Designing a minibinder for a Corynebacterium S1 family peptidase

Target, a Corynebacterium S1 family peptidase or one domain of it: MHPAVAGFDKHGNKVGITAAHCGGPGTPVASLDNTKAGRIGTVARIGYGDISVIKFNKDVQLTRNYGRVSINRLGGVIPATGQQICKTGISTGTSCGPMLAISGPMLVSHLCGSFGDSGAPVYTRGRLVGIVNGGLFNLPSCRTPLQGPLHAPTGGTAWSVIKADLDDNGGVGAGFRLP

Starting binder, 64 residues: QESLKVKAIRRNKKGYRETILEFDDSGVRIIIEQDDKDNLYLYFYTKDNDYKEFYYKKSPLKPY

Predicted structure:
């Protein structure tokens, strides 16, 4: 499974929010961090803005921590063009870069990202602002900022869009809150 | 590692919103423009004055 933002919904479910390319509803989900754990949840639905909503098994332990970073607040702002934002991905770790543009539901930024980073939290000062989807402009991805500045800008779905989709649906993930 | 500055955020003469980044060590500039229909245009300028233009319009991004 790609990275996922974890929390609870208003129904008491343990929920993960990740990128849509994890498969359709009913698809079993396993942890990238613990391949011996087997199935840890199931895709409940695909949301607007190319996100997947995952219902975790009851025994899954949730965390606010993504690597060495804690996410303590959910949305409430849309990052402005030029603002520094960060992501923490499994493949490329933590990197920061400026917002470049907002295009529909998508935050476009100069964040370094590569294969395996889909679903990674995008945040600023511990506040979640989005989720990584992929790279734009059919350019090479970025595994490390040390590669230099010529890489694909990163596209991610804005958290405000995700929250609206979860709450409008009313099912798994509605009323999402941090653990 | 390379220091990055947002050099400008402005509208050009066609009304496109531009964000211009400049990288200290390489001297590379990155310009992203957005028109009034949310088409995105990406330009790279290097110290050797190479110019590369890429266009993104409604196409899906490359998944990570």
């Amino acid at each position: 499974m790609h990275p996922a933002v974890a929390g609870f919904d208003k129904h008491g479910n343990k929920v993960g929010i990740t990128a849509a390319h994890c498969g359709g509803p009913g698809t079993p989900v396993a942890s990238l961090d613990n391949t011996k754990a087997g199935r840890i949840g199931t895709v409940a639905r695909i949301g607007y803005g190319d996100i997947s909503v995952i219902k975790f098994n009851k025994d899954v332990q949730l965390t606010r921590n993504y690597g060495r970073v804690s996410i303590n607040r959910l949305g409430g702002v849309i990052p402005a063009t030029g603002q520094q934002i960060c992501k923490t991905g499994i493949s490329t770790g933590t990197s920061c870069g400026p917002m470049l543009a907002i295009s529909g539901p998508m935050l476009v930024s100069h964040l370094c990202g590569s294969f395996g980073d889909s679903g990674a939290p995008v945040y600023t000062r511990g506040r979640l602002v989005g989720i990584v989807n992929g790279g734009l402009f059919n350019l090479p991805s970025c595994r490390t900022p040390l590669q230099g500045p010529l890489h694909a800008p990163t596209g991610g779905t804005a958290w405000s869009v995700i929250k609206a989709d979860l709450d409008d649906n009313g099912g798994v993930g509605a009323g999402f809150r941090l653990p | 590692q390379e220091s990055l500055k947002v050099k400008a955020i402005r509208r050009n003469k066609k009304g496109y919103r531009e964000t211009i980044l400049e990288f200290d060590d390489s001297g590379v500039r990155i310009i992203i423009e957005q028109d009034d229909k949310d088409n995105l245009y990406l330009y790279f300028y290097t110290k050797d004055n190479d110019y590369k233009e890429f266009y993104y319009k409604k196409s899906p991004l490359k998944p990570y």

The binder lays its β-strands against a largely nonpolar surface that includes the target's P98, L100, F137, P149 and L150. Its tail, ending in Y64, reaches the target's H21 and the loop around S118. All structures and binding outcomes here are computed, and none has been measured.

Each candidate is compared with the reference, the best design so far, which at first is the starting binder. Changes always name binder residues.

Is complex formation predicted to be favoured or disfavoured by E2N? Neither. The binder's E2, in the opening loop, only grazes the target's P149, and asparagine finds no lasting partner. The binder's L4 picks up the target's H110, without apparent benefit. Such a peripheral charge seems to matter little, and the reference stands.

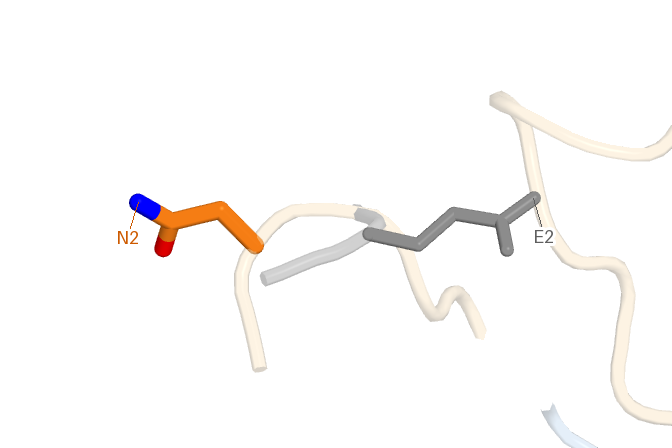
E2N, with the old binder overlaid on the new pose, the old side chain gray and the new one orange; target residues would be blue, but none is near enough to draw. In every panel, a dashed line is a polar contact in that particular model; the text follows the consensus of the predictions, so the two can differ.

What is the call on Q1M: keep, cut or indifferent? Indifferent; predicted binding is flat. Glutamine at the binder's tip rests against the target's L146, while methionine rests against P145. Trading one nonpolar neighbour for another plausibly evens out, so Q1 stays.

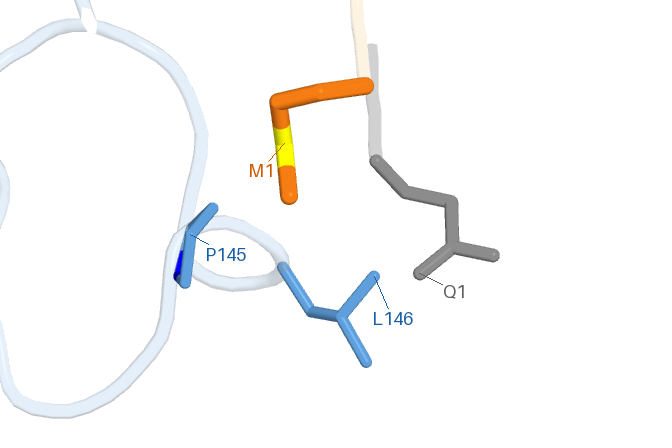
Q1M beside the target's P145 and L146.

Would F54R help or hurt the modelled interaction? Neither, really. In the binder's fifth strand, F54 touches the target's F137 and L139, and arginine holds on to neither. We keep F54, but its contacts appear dispensable.

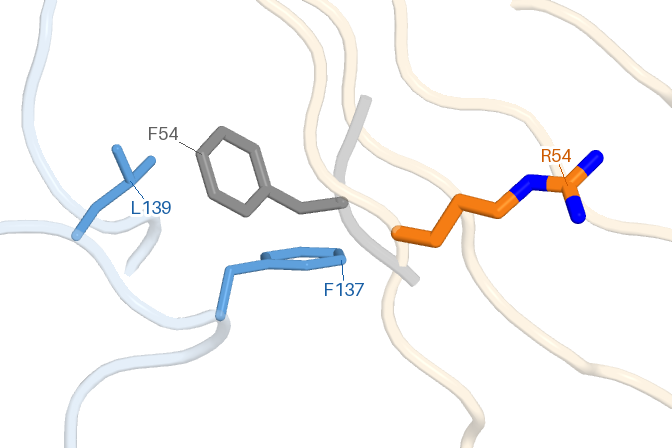
F54R with the target's F137 and L139.

How does L4M rate: better binder, worse binder or equivalent? A better binder, by prediction. Both side chains reach from the first strand to the target's P98. Flexible, unbranched methionine may fit the proline ring more comfortably, though the unchanged partner leaves the gain unexplained. L4M enters the reference.

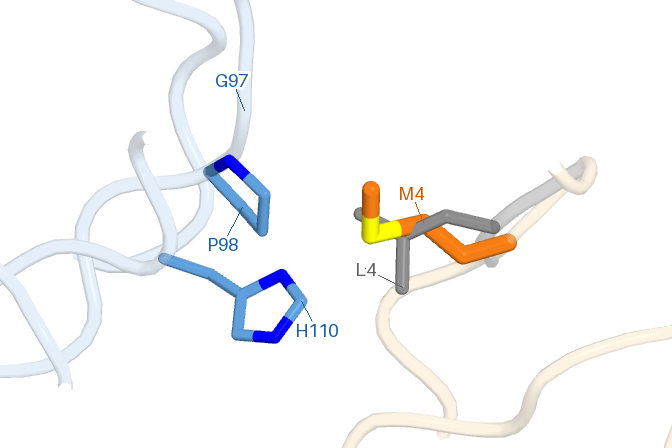
L4M near the target's G97, P98 and H110.

Does I32L favour or disfavour the computed complex? It favours it greatly. In the third strand, isoleucine meets the target's L100 and F137; leucine keeps both and adds A101. The binder's V28 also gains the target's L150, and its Y56 gains M106. Moving the branch one carbon farther from the backbone probably fills this hydrophobic space better. The reference now carries L4M/I32L.

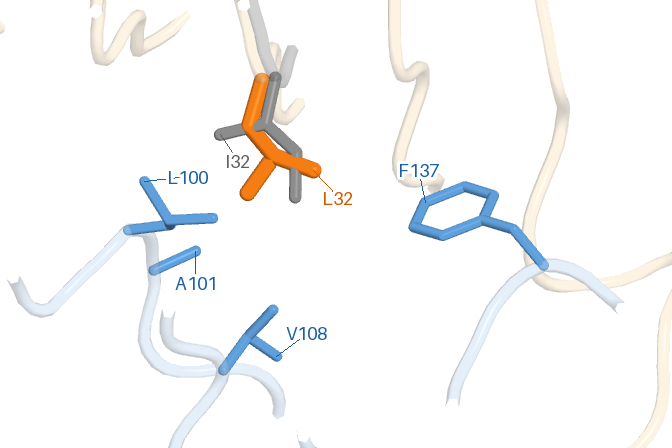
I32L among the target's L100, A101, V108 and F137.

Should we keep Q34A, cut it or be indifferent? Cut it; predicted binding worsens. The binder's Q34, also in the third strand, hydrogen-bonds to the backbone of the target's I102. Alanine has no side-chain amide and loses touch. Other contacts lapse too, including the binder's D38 against the target's S103, so the bond may steady this whole edge.

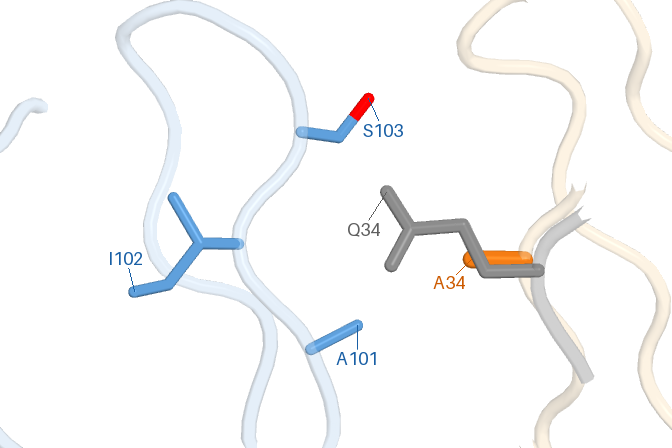
Q34A alongside the target's A101, I102 and S103.

Is F44M expected to help or hurt? Neither. From the fourth strand, F44 touches the target's L139 and L150, whereas methionine retains only L150. The binder's F54 and Y56 shed some contacts as well. An aromatic ring seems optional here, but with nothing gained, F44 remains.

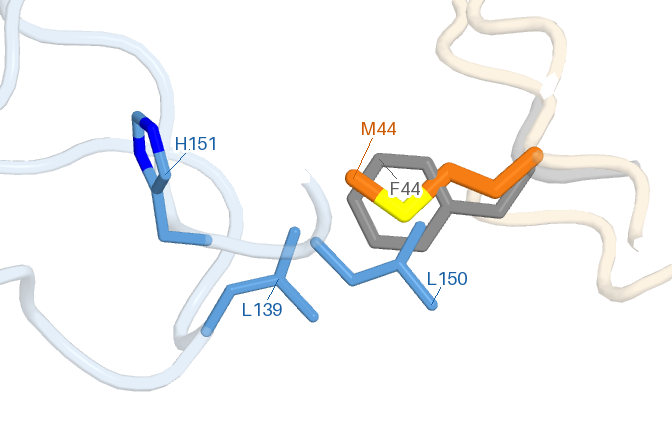
F44M with the target's L139, L150 and H151.

Does K62F make a better, worse or equivalent binder? A worse one, as modelled. In the tail, K62 lies against the target's F115 and makes a backbone-to-backbone hydrogen bond with G135. Phenylalanine preserves the bond but loses F115, and some strand contacts fade. Lysine's pliable chain may reach where a rigid ring cannot, so we retain it.

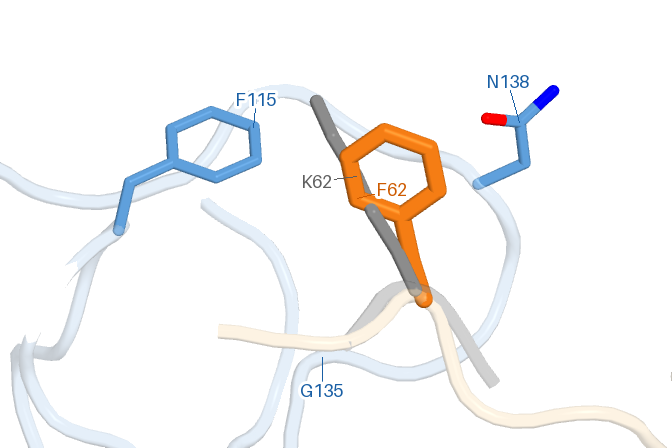
K62F near the target's F115, G135 and N138.

Is the predicted complex favoured or disfavoured by D38Y? Disfavoured. The binder's D38, in the fourth strand, nestles against the target's S103 and hydrogen-bonds to it. Tyrosine merely brushes that serine, and several hydrophobic contacts elsewhere slip. A short hydrogen-bond acceptor apparently suits this spot better than a bulky ring, and D38 stays.

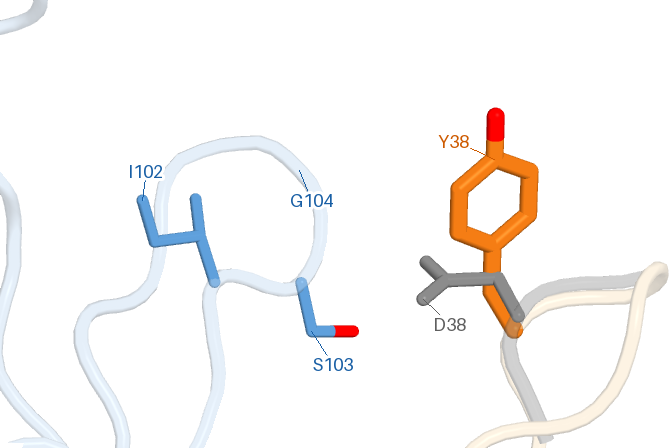
D38Y beside the target's I102, S103 and G104.

And the call on Y64H: keep, cut or indifferent? Cut; computed binding worsens sharply. The binder's terminal tyrosine sits among the target's G113, S114, D117, S118, G134, G135 and S141. Its hydroxyl hydrogen-bonds to the G113 backbone, while its own backbone bonds to G116, N133 and S118.

Histidine sustains none of this. The pose shifts, and the binder's L61 leaves the target's N133 and G134, picking up P105. The shorter ring probably cannot fill the pocket or reach G113, which suggests that tyrosine anchors the tail.

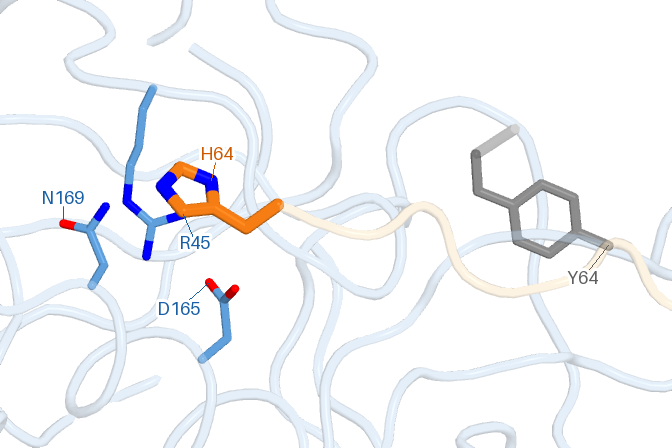
Y64H, with the old binder overlaid on the new pose and the target's R45, D165 and N169 drawn.

Would I30K help or hurt predicted binding? It would hurt badly. In the third strand, I30 fits against the target's H110, P149 and L150. Lysine forms hydrogen bonds with H110 and the backbones of P149 and H151, but gives up the nonpolar contact with P149 and L150. The binder's M4 and L21 also lose the target's P98. New hydrogen bonds probably cannot repay the cost of burying a charge and disturbing the packing, so I30 stays.

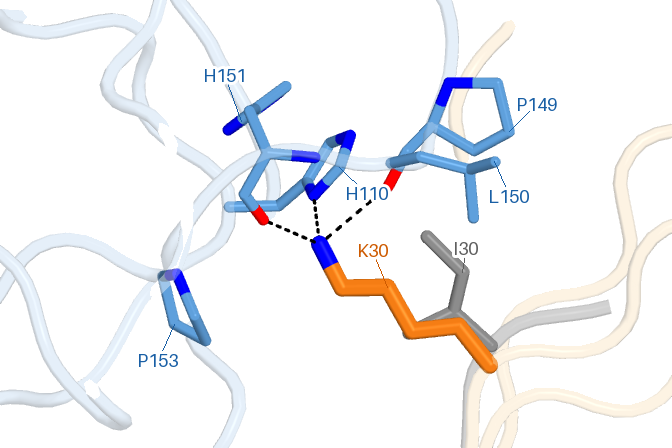
I30K among the target's H110, P149, L150, H151 and P153.

How should we judge Y56F: better, worse or equivalent? Worse, in the prediction. Just past the fifth strand, the binder's Y56 leans on the target's M106, L136 and F137, and phenylalanine keeps no stable contact. The missing hydroxyl may have helped seat the ring, but no hydrogen bond to the target accounts for that. Tyrosine is retained.

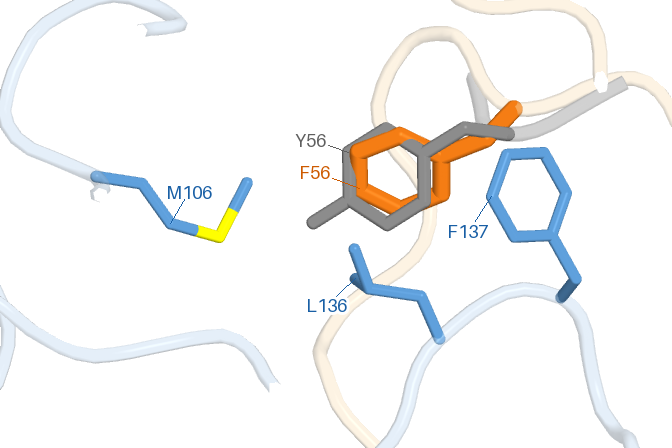
Y56F with the target's M106, L136 and F137.

Does L32D favour or disfavour complex formation in the model? It strongly disfavours it. Leucine lies against the target's L100, A101 and F137; with aspartate, the binder cannot be placed reliably, so there are no new contacts to interpret. A carboxylate would probably lose its water here without finding a compensating partner. L32 stays.

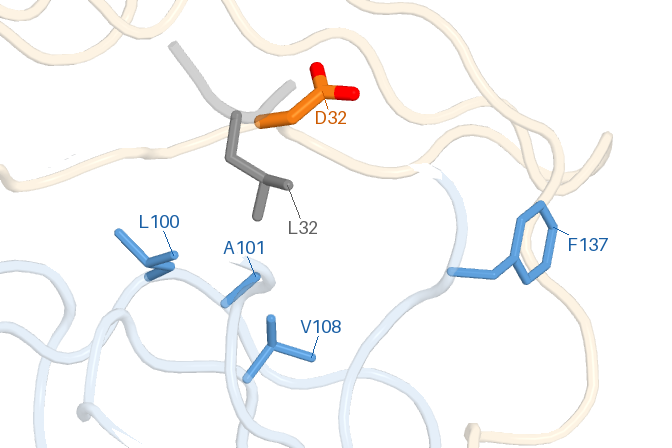
L32D with the target's L100, A101, V108 and F137.

Do we keep T19F, cut it or stay indifferent? Cut it; predicted binding falls steeply. In the second strand, T19 touches the target's L100 and hydrogen-bonds to its backbone. Phenylalanine reaches T81 and G82 as well as L100, but forfeits that bond. Meanwhile the binder's V6 loses the target's P98, and its L32 loses A101. The large ring may wedge the surfaces apart.

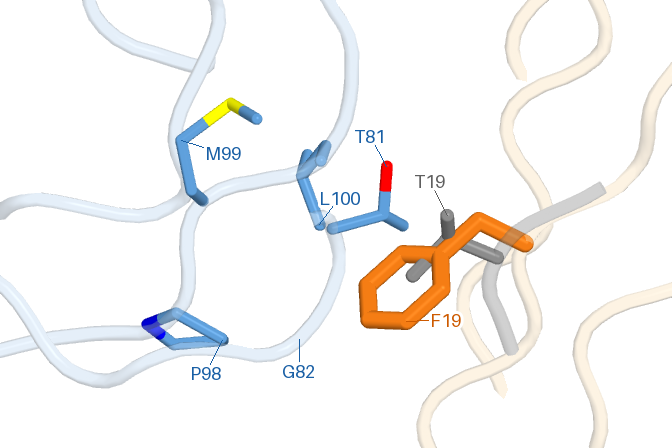
T19F against the target's T81, G82, P98, M99 and L100.

Should we expect F44Y to help or hurt? Neither, really. Like methionine, tyrosine keeps the target's L150 and lets go of L139. This position seems to accept a range of sizeable side chains, and the reference is unchanged.

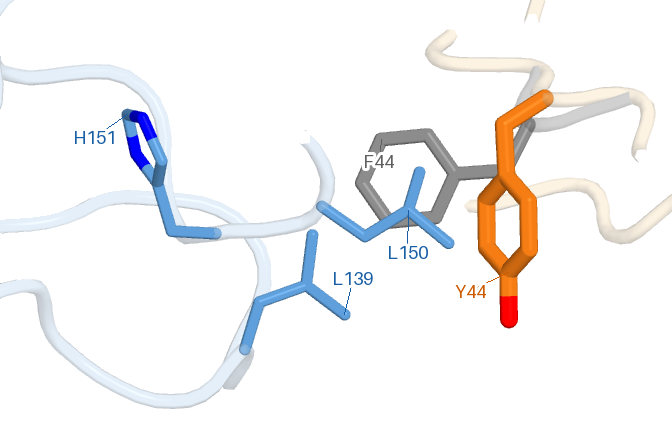
F44Y near the target's L139, L150 and H151.

Is Q34V a better, worse or equivalent binder? It is predicted to be worse. Valine only skims the target's A101 and I102 and cannot replace glutamine's hydrogen bond to the I102 backbone. The binder's R17 takes up a bond to that backbone, but its D38 loses the bond to the target's S103. Together with alanine, this suggests that position 34 needs polar reach, so Q34 stays.

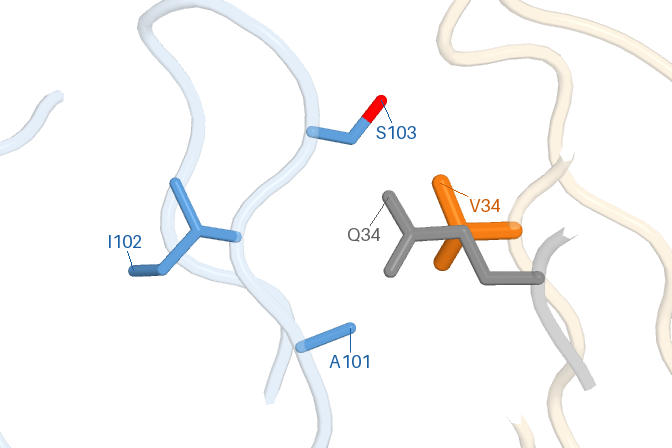
Q34V beside the target's A101, I102 and S103.

The best design overall is L4M/I32L, with a confidently modelled interface and far better predicted binding than the start: QESMKVKAIRRNKKGYRETILEFDDSGVRIILEQDDKDNLYLYFYTKDNDYKEFYYKKSPLKPY

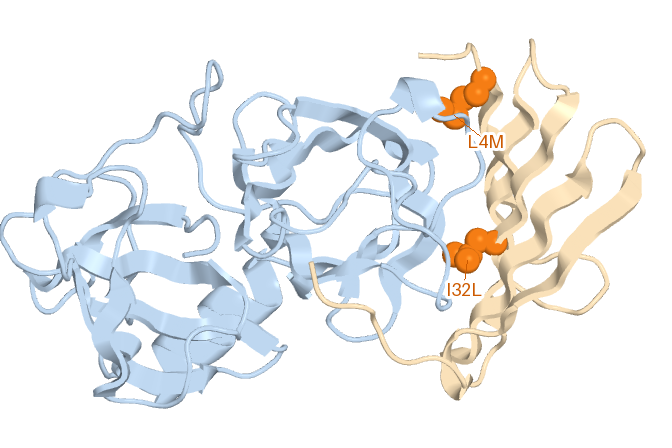
The final complex, with the target pale blue, the binder pale orange and the side chains that differ from the start as orange spheres.

So what does this target want? The predictions favour a well-fitted hydrophobic centre: leucine at binder position 32 against the target's L100, A101 and F137, isoleucine at 30 against its H110, P149 and L150, and methionine at 4 against its P98. Around that centre they favour hydrogen-bonding side chains, with the binder's T19, Q34 and D38 meeting the target's L100 backbone, I102 backbone and S103. Toward the tail, they favour tyrosine at 56, flexible lysine at 62 and, especially, tyrosine at 64.

Binder positions 1, 2, 44 and 54 tolerate the individual changes tried. The predictions argue against charge at 30 or 32, bulky rings at 19, 38 or 62, short nonpolar side chains at 34, and replacing the tyrosines at 56 and 64 with phenylalanine and histidine, respectively.